# An antibody Fv against a universal stress protein

The target was a universal stress protein from *Desulfomonile tiedjei*. Its site combined a helix face with neighbouring strands and loops, setting hydrophobic side chains among charged ones.

Target sequence: MGKRVLVAVDLHSAPEASITYGIELAARIKAPLSLIAISSSRPQGKSAARLSSSKNIDTVEDKWMDRAAAESQQKAVNLEIFVASGRFLDELIRFVRSQPTIHFIVMAAKDGSKFTSALGRLREEFDGEILLVEKAGKVTRVSDLYVQSSLWENSA

Starting Fv: VH: EVQLVESGGGLVQPGGSLRLSCAASGFTFSYLSAHWVRQAPGKGLEWVASIDVSDGNTYYADSVKGRFTISADTSKNTAYLQMNSLRAEDTAVYYCARDDIEYVFFPAFYYWGQGTLVTVSS VL: DIQMTQSPSSLSASVGDRVTITCRASQSIGDNLAWYQQKPGKAPKLLIYSASSLQSGVPSRFSGSRSGTDFTLTISSLQPEDFATYYCQQLDTRGSITATFGQGTKVEIK

Modelled complex:
Amino acid sequence: MGKRVLVAVDLHSAPEASITYGIELAARIKAPLSLIAISSSRPQGKSAARLSSSKNIDTVEDKWMDRAAAESQQKAVNLEIFVASGRFLDELIRFVRSQPTIHFIVMAAKDGSKFTSALGRLREEFDGEILLVEKAGKVTRVSDLYVQSSLWENSA
Amino acid sequence: EVQLVESGGGLVQPGGSLRLSCAASGFTFSYLSAHWVRQAPGKGLEWVASIDVSDGNTYYADSVKGRFTISADTSKNTAYLQMNSLRAEDTAVYYCARDDIEYVFFPAFYYWGQGTLVTVSS
Amino acid sequence: DIQMTQSPSSLSASVGDRVTITCRASQSIGDNLAWYQQKPGKAPKLLIYSASSLQSGVPSRFSGSRSGTDFTLTISSLQPEDFATYYCQQLDTRGSITATFGQGTKVEIK
Repeated sequence: MGKRVLVAVDLHSAPEASITYGIELAARIKAPLSLIAISSSRPQGKSAARLSSSKNIDTVEDKWMDRAAAESQQKAVNLEIFVASGRFLDELIRFVRSQPTIHFIVMAAKDGSKFTSALGRLREEFDGEILLVEKAGKVTRVSDLYVQSSLWENSA
Repeated sequence: EVQLVESGGGLVQPGGSLRLSCAASGFTFSYLSAHWVRQAPGKGLEWVASIDVSDGNTYYADSVKGRFTISADTSKNTAYLQMNSLRAEDTAVYYCARDDIEYVFFPAFYYWGQGTLVTVSS
Repeated sequence: DIQMTQSPSSLSASVGDRVTITCRASQSIGDNLAWYQQKPGKAPKLLIYSASSLQSGVPSRFSGSRSGTDFTLTISSLQPEDFATYYCQQLDTRGSITATFGQGTKVEIK
């Protein structure tokens, strides 16, 4: 049953809006939630590591992870946290390919042609819904038309 | 642009049946919910039925419970309302409405169709 | 069952007037209230969600507020295109889905 919600964040600057939205979506559709935190400041590892009950990340990352766990528990959402190292979109695509139950990807919206190009690649590799969350909380669903429009605008 | 288009309305005798359809275009069918709302001539809006697409659960106003059945076909991006044992008081314009996954925190009917008229008369 | 009591049922106003429409829930609904505008022969259109949040494309002269179970839609300076019927609605999709509309308020030109 493929309806798992995946929130993808930068390990060192996790956007709380993406996490909060992902939890609410998972609660609303009664789906499990996975959170993948990706560190681009470390060499690429072999695969994402599941974060168990023991913590092996510094205080800043522990703070937002603790909030995510508390919010998920309050909403009766089953949360799993994964940590990976490498380029953000590369690691995200690799994780999604390894996890066929994922149907929703939630991540922060970013500016620039590099992000837009990588988003196009993700759109081609993933059947499910891709949802971009801005800092102010606005959520945009990514369609093929959205990607083409963004490439056009960024090329100008 | 997102559009909802209802069809299947018409004239029917009391005790008869009709099936309404609501086809969505301009986005992939939502994984949240679909709704039917009716409005009798000169009257206000009345919620009729909802389906939660995430689990298939259905919910009905007391006035239609046992007579109406809401369903959805996500592959066709279409919601349906099967109306049985129709009565004169079911005469109304029937609207379909949808929520929006982008507004999961703030449930509301973000999208509405144009409505289809159902007349139940001898 | 949650009842939504909307008042007034109708009002007459002139262009430029400040218009206030109220809606009272029979029990606490938090901010789970929306406001819709409907013109004759047309489908309703969402104006306000979550009690006070303005839908995209809706003019800033529309605003919503809540005090307890009392909800208010305000049009700060009525325009010719604002003559319509307005409905409040509670909608809860957490758990069971329930929805209830108020009776409507018809705003007419004086």

All structures and binding effects described here were computed, and however plausible, they remain unmeasured predictions. H: and L: mark the antibody's heavy and light chains, target residues have no prefix, and numbering is sequential along each chain. Each mutant was made from and compared with the reference, the best design up to that point.

## The strand edge and the charged rim

The swap H:E102→A removed a CDR-H3 glutamate that lay against V139 and T140 and hydrogen-bonded to the backbone of R141. Next to the reference, the mutant was predicted to bind worse. Alanine kept only the V139 contact, and a new salt bridge from H:D100 to R141 apparently did not compensate.

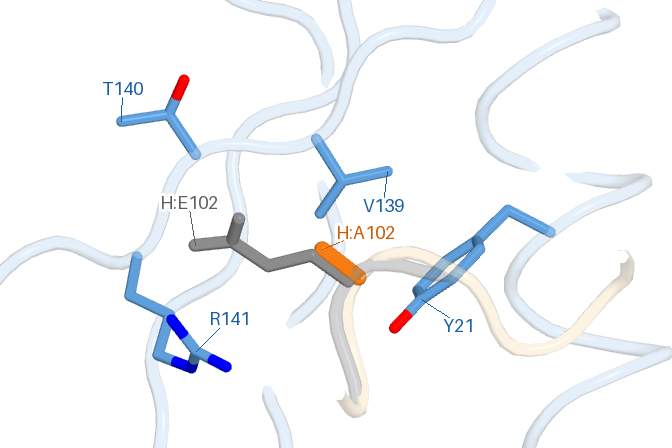
H:E102→A beside Y21, V139, T140 and R141, with the old side chain gray, the new one orange and target residues blue. In every panel, a dashed line is a polar contact in that particular model; the text goes by what most predictions agree on, which may be fewer bonds.

H:D52→K and H:E102→R together reversed the charges of an aspartate paired with R28 and K30 and of that same strand-edge glutamate. Predicted affinity fell steeply. No reliable pose emerged, plausibly because both swaps put positive charge near basic target residues, though their effects could not be separated.

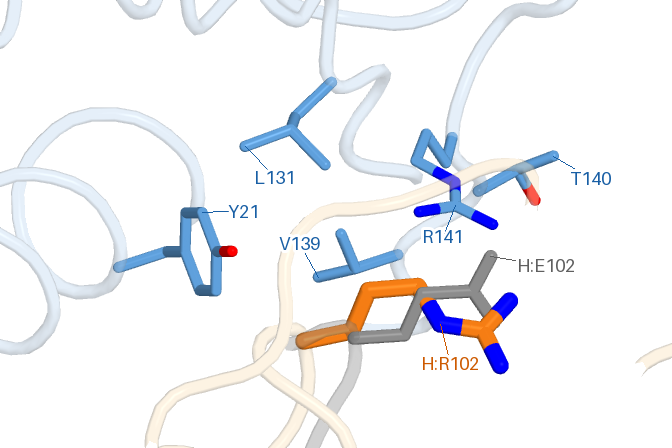
H:E102→R, laid onto the reference pose, with Y21, L131, V139, T140 and R141.

L:R94→Y replaced a CDR-L3 arginine that had no persistent contact with the target. In the predictions, this mutant performed far worse than the reference. It could not be placed with confidence, a result the contacts did not explain.

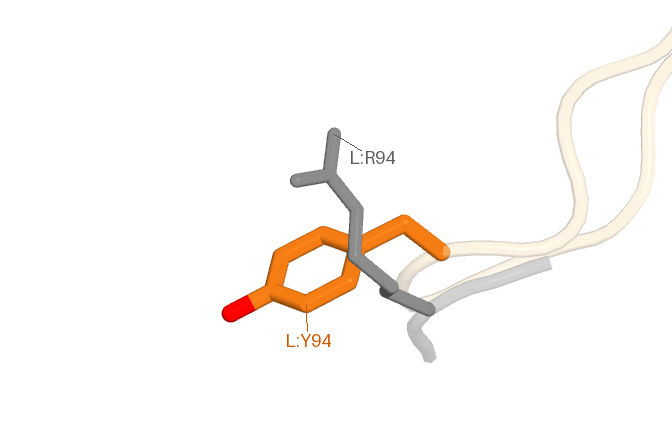
L:R94→Y, with no target residue near enough to be drawn.

H:D55→E lengthened a CDR-H2 aspartate that formed a salt bridge with K30. The mutant was predicted to bind much less well than the reference. Its pose was uncertain, and since the charge was unchanged, side-chain reach probably mattered here.

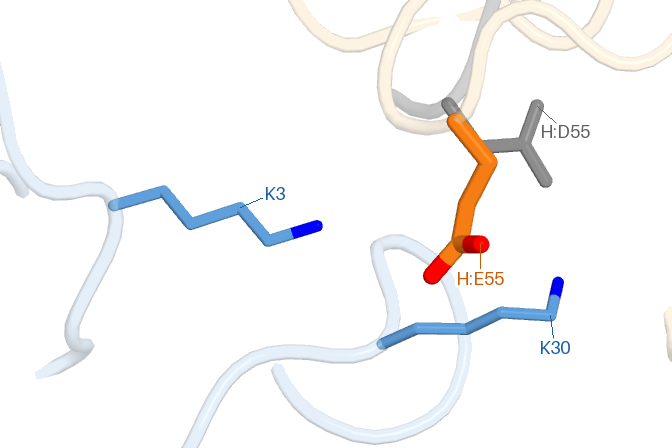
H:D55→E beside K3 and K30.

## Around R28 on the helix

H:V104→K replaced a valine nestled against Y21, E24, L25 and R28, while L:T93→W enlarged a threonine that just grazed R28. Computed affinity dropped sharply. No dependable pose was found. Burying a charge against the helix may have been costly, but so may the tryptophan's bulk.

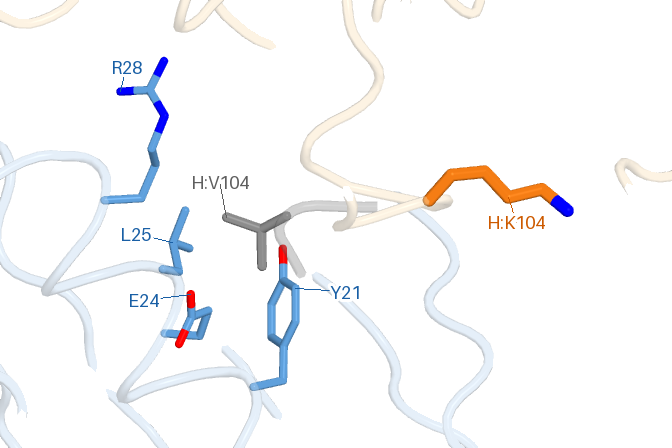
H:V104→K, laid onto the reference pose, with Y21, E24, L25 and R28.

H:L32→W enlarged a CDR-H1 leucine that rested on R28 and hydrogen-bonded to it through the backbone. As modelled, the mutant fared far worse than the reference. It had no well-defined pose, perhaps because an indole ring could not fit beside R28.

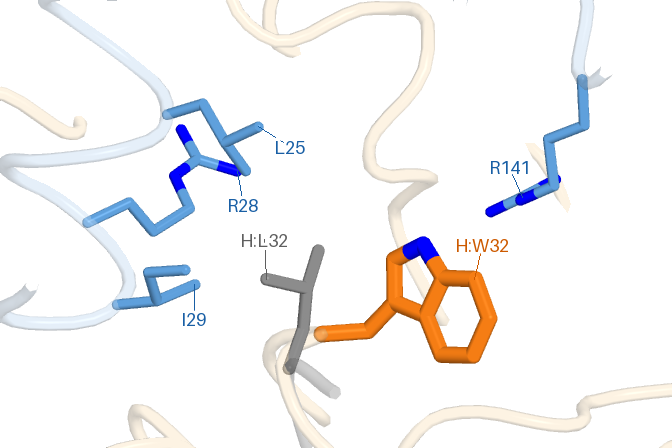
H:L32→W with L25, R28, I29 and R141.

L:T93→V exchanged a hydroxyl for a methyl on the threonine that grazed R28. Next to the reference, still the starting Fv, this mutant was predicted to bind better, and it became the new reference. Valine packed against R28, and H:S33 gained a hydrogen bond to the same residue. A compact nonpolar group probably suited the arginine, whose long side chain offers a packing surface as well as a charge.

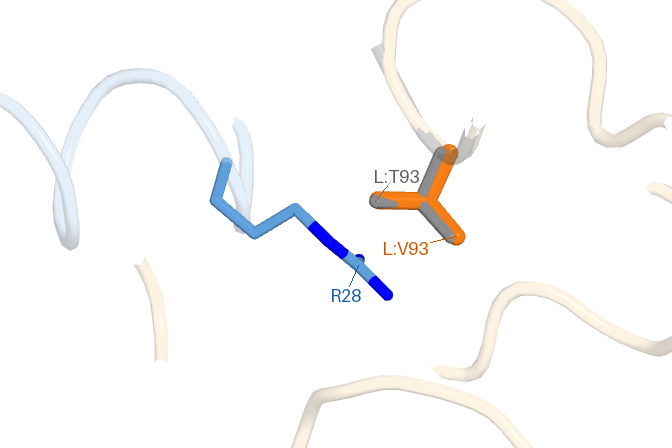
L:T93→V beside R28.

H:D99→E lengthened an acid paired with R28 and was combined with L:R94→Y. In this reference, L:R94 formed a salt bridge with E24 but lay near the like charge of K75. Predicted affinity increased, and both swaps were carried forward.

H:E99 kept the salt bridge, while L:Y94 hydrogen-bonded to E24 and leaned on R28. That arginine gained a hydrogen bond with the H:V104 backbone but lost its links to H:S33 and H:D52. A better arrangement around R28 or less repulsion from K75 may have helped. Neither swap could be credited alone, and the tyrosine's earlier poor showing suggested that context mattered.

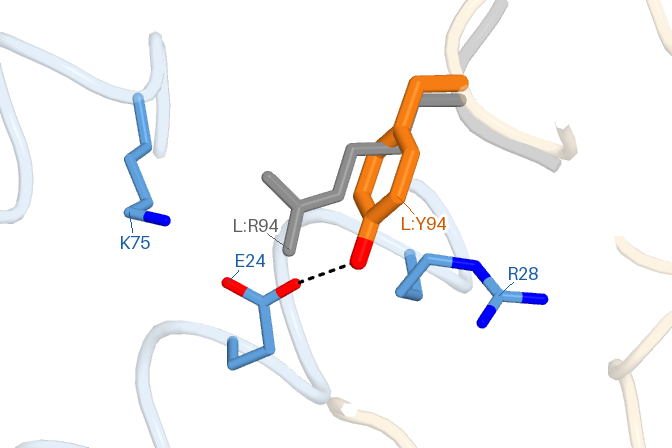
L:R94→Y with E24, R28 and K75.

## The strands and loops flanking the helix

H:E102→A was tried again, with the glutamate now touching V139, T140 and R141 and still bonded to the R141 backbone. The mutant's predicted performance was worse than that of the reference. Alanine again reached only V139, H:I101 traded contact with L131 for R141, and H:V104 lost its packing against R28. In both backgrounds, the glutamate's reach and hydrogen bond seemed to secure the strand edge.

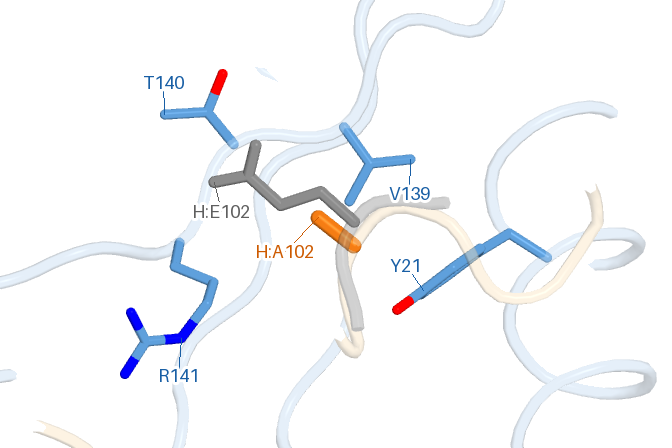
H:E102→A with Y21, V139, T140 and R141.

H:L32→Q made the leucine on R28 polar, and H:S54→M enlarged a serine that touched I29 and made a backbone hydrogen bond to K3. The mutant was predicted to bind far worse than the reference. No trustworthy pose resulted, and lost nonpolar packing, crowding near I29 or both could have been responsible.

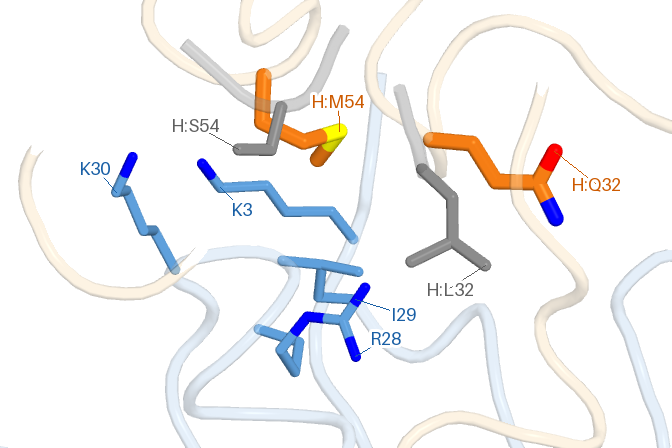
H:S54→M and H:L32→Q with K3, R28, I29 and K30.

## The E24 and K30 sides of the site

H:F105→L replaced an aromatic ring that lay across T20, Y21 and E24. Computed affinity rose, and the swap joined the reference. Leucine touched only E24, while H:I101 lost contact with L131 and H:V104 lost its backbone hydrogen bond to R28. These losses did not explain the gain.

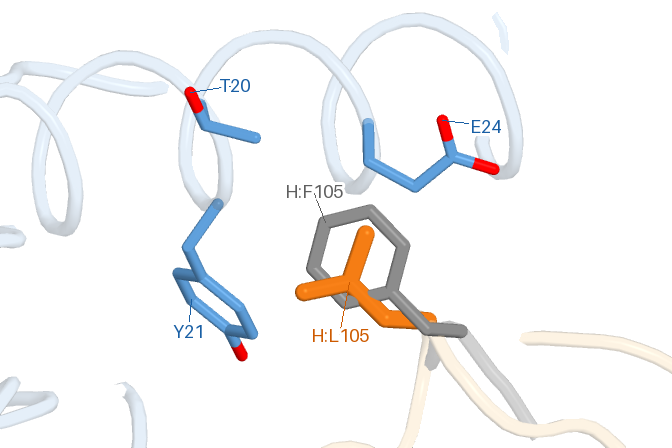
H:F105→L beside T20, Y21 and E24.

L:Y94→A removed the tyrosine, which by then both touched and hydrogen-bonded to E24. The mutant was predicted to perform on par with the reference, which was retained. Alanine made no lasting contact, suggesting that the tyrosine's interactions contributed little in this background.

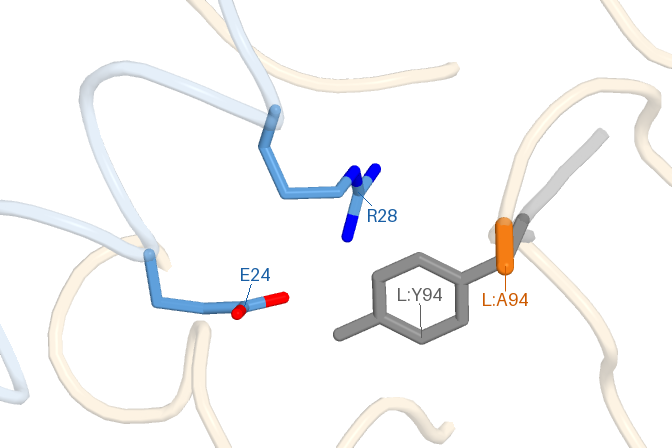
L:Y94→A with E24 and R28.

H:D52→W and H:S54→Y put aromatic rings in place of an aspartate paired with K30 and a serine that touched I29 and now hydrogen-bonded to K30. Next to the reference, predicted binding was far weaker. Tryptophan lay against R28 and tyrosine against K3 and I29, while H:I101 regained L131 and H:V104 its backbone bond to R28. These additions apparently could not replace the polar bonds to K30, although neither swap was tested alone.

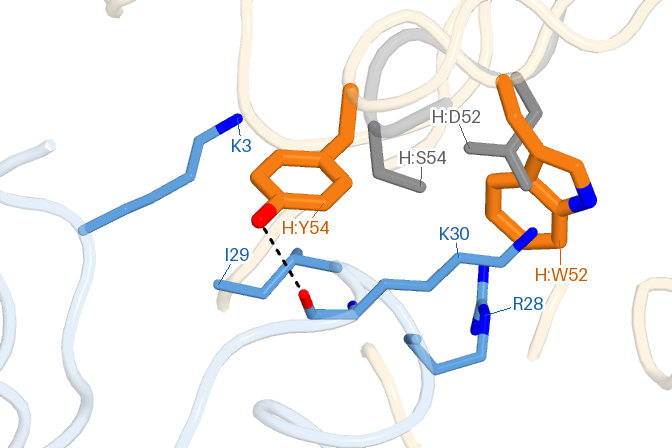
H:S54→Y and H:D52→W with K3, R28, I29 and K30.

L:Y94→Q substituted a flexible amide for the tyrosine bonded to E24. Predicted affinity was essentially maintained, and the reference stayed unchanged. Glutamine only brushed E24 and K75, again implying that a firm contact here was dispensable.

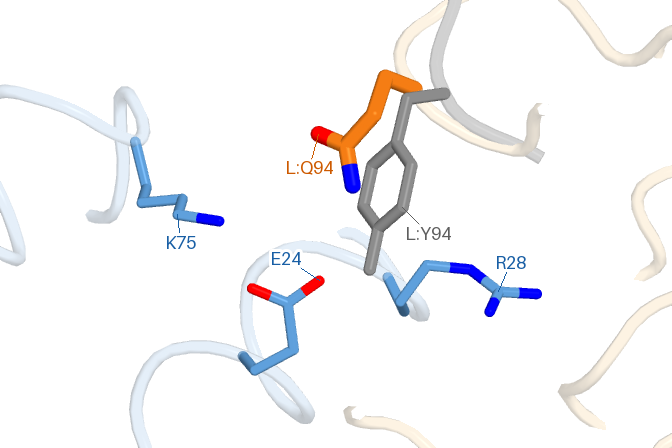
L:Y94→Q with E24, R28 and K75.

H:S30→V altered a CDR-H1 serine with no regular target contact. As modelled, the mutant performed about as well as the reference and was not kept. Valine did not engage the target either, which probably accounted for the lack of effect.

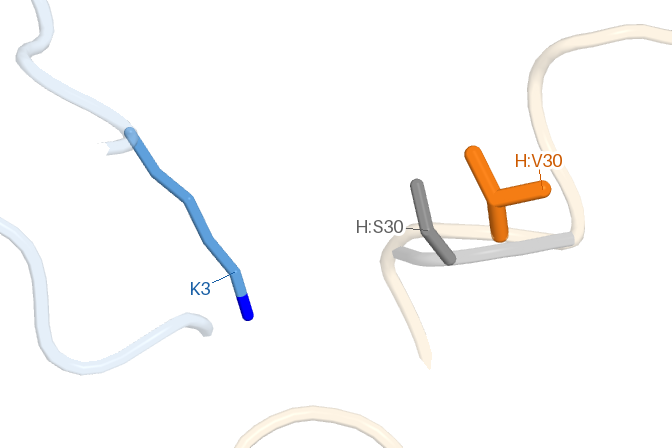
H:S30→V with K3.

H:L105→D put an acid in place of the leucine resting on E24. The mutant was predicted to bind worse than the reference. Aspartate still touched E24, so a nonpolar contact had likely given way to repulsion between carboxylates.

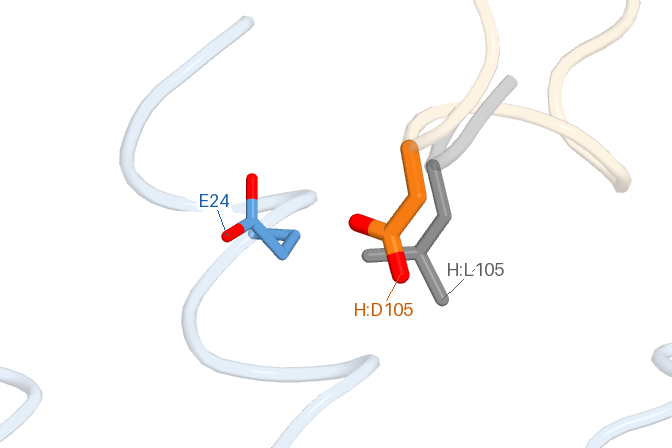
H:L105→D beside E24.

## The interface as a whole

The best design carried H:D99→E, H:F105→L, L:T93→V and L:R94→Y. It was predicted to bind far better than the starting Fv, and its interface was modelled with confidence.

Final Fv: VH: EVQLVESGGGLVQPGGSLRLSCAASGFTFSYLSAHWVRQAPGKGLEWVASIDVSDGNTYYADSVKGRFTISADTSKNTAYLQMNSLRAEDTAVYYCAREDIEYVLFPAFYYWGQGTLVTVSS VL: DIQMTQSPSSLSASVGDRVTITCRASQSIGDNLAWYQQKPGKAPKLLIYSASSLQSGVPSRFSGSRSGTDFTLTISSLQPEDFATYYCQQLDVYGSITATFGQGTKVEIK

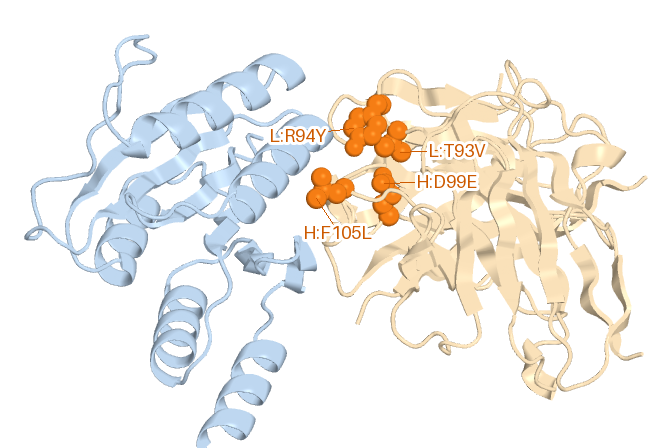
The final complex, with the target pale blue, the binder pale orange and side chains that differ from the start as orange spheres.

The predictions favored a binder that met the target's basic residues with acids: H:E99 for R28, and H:D52 and H:D55 for K30, supported by the small polar H:S54. Length mattered along with charge, since aspartate was strongly preferred to glutamate at H:55. At the strand edge, glutamate at H:102 reached the R141 backbone and was consistently preferred to alanine.

The favored packing came mostly from aliphatic side chains of moderate size. H:L32 and L:V93 lay against R28, H:V104 covered the helix face, and H:I101 met L25 and F104, the latter also touched by H:Y31. Beside E24, leucine at H:105 was preferred to phenylalanine and aspartate. In the final background, L:94 tolerated alanine or glutamine, and H:30 tolerated valine.

The predictions argued against tryptophan at H:32 and an acid at H:105. Less certainly, because the swaps came in pairs, they also disfavored positive charge at H:52, H:102 or H:104, glutamine at H:32, and bulky side chains at H:52, H:54 or L:93.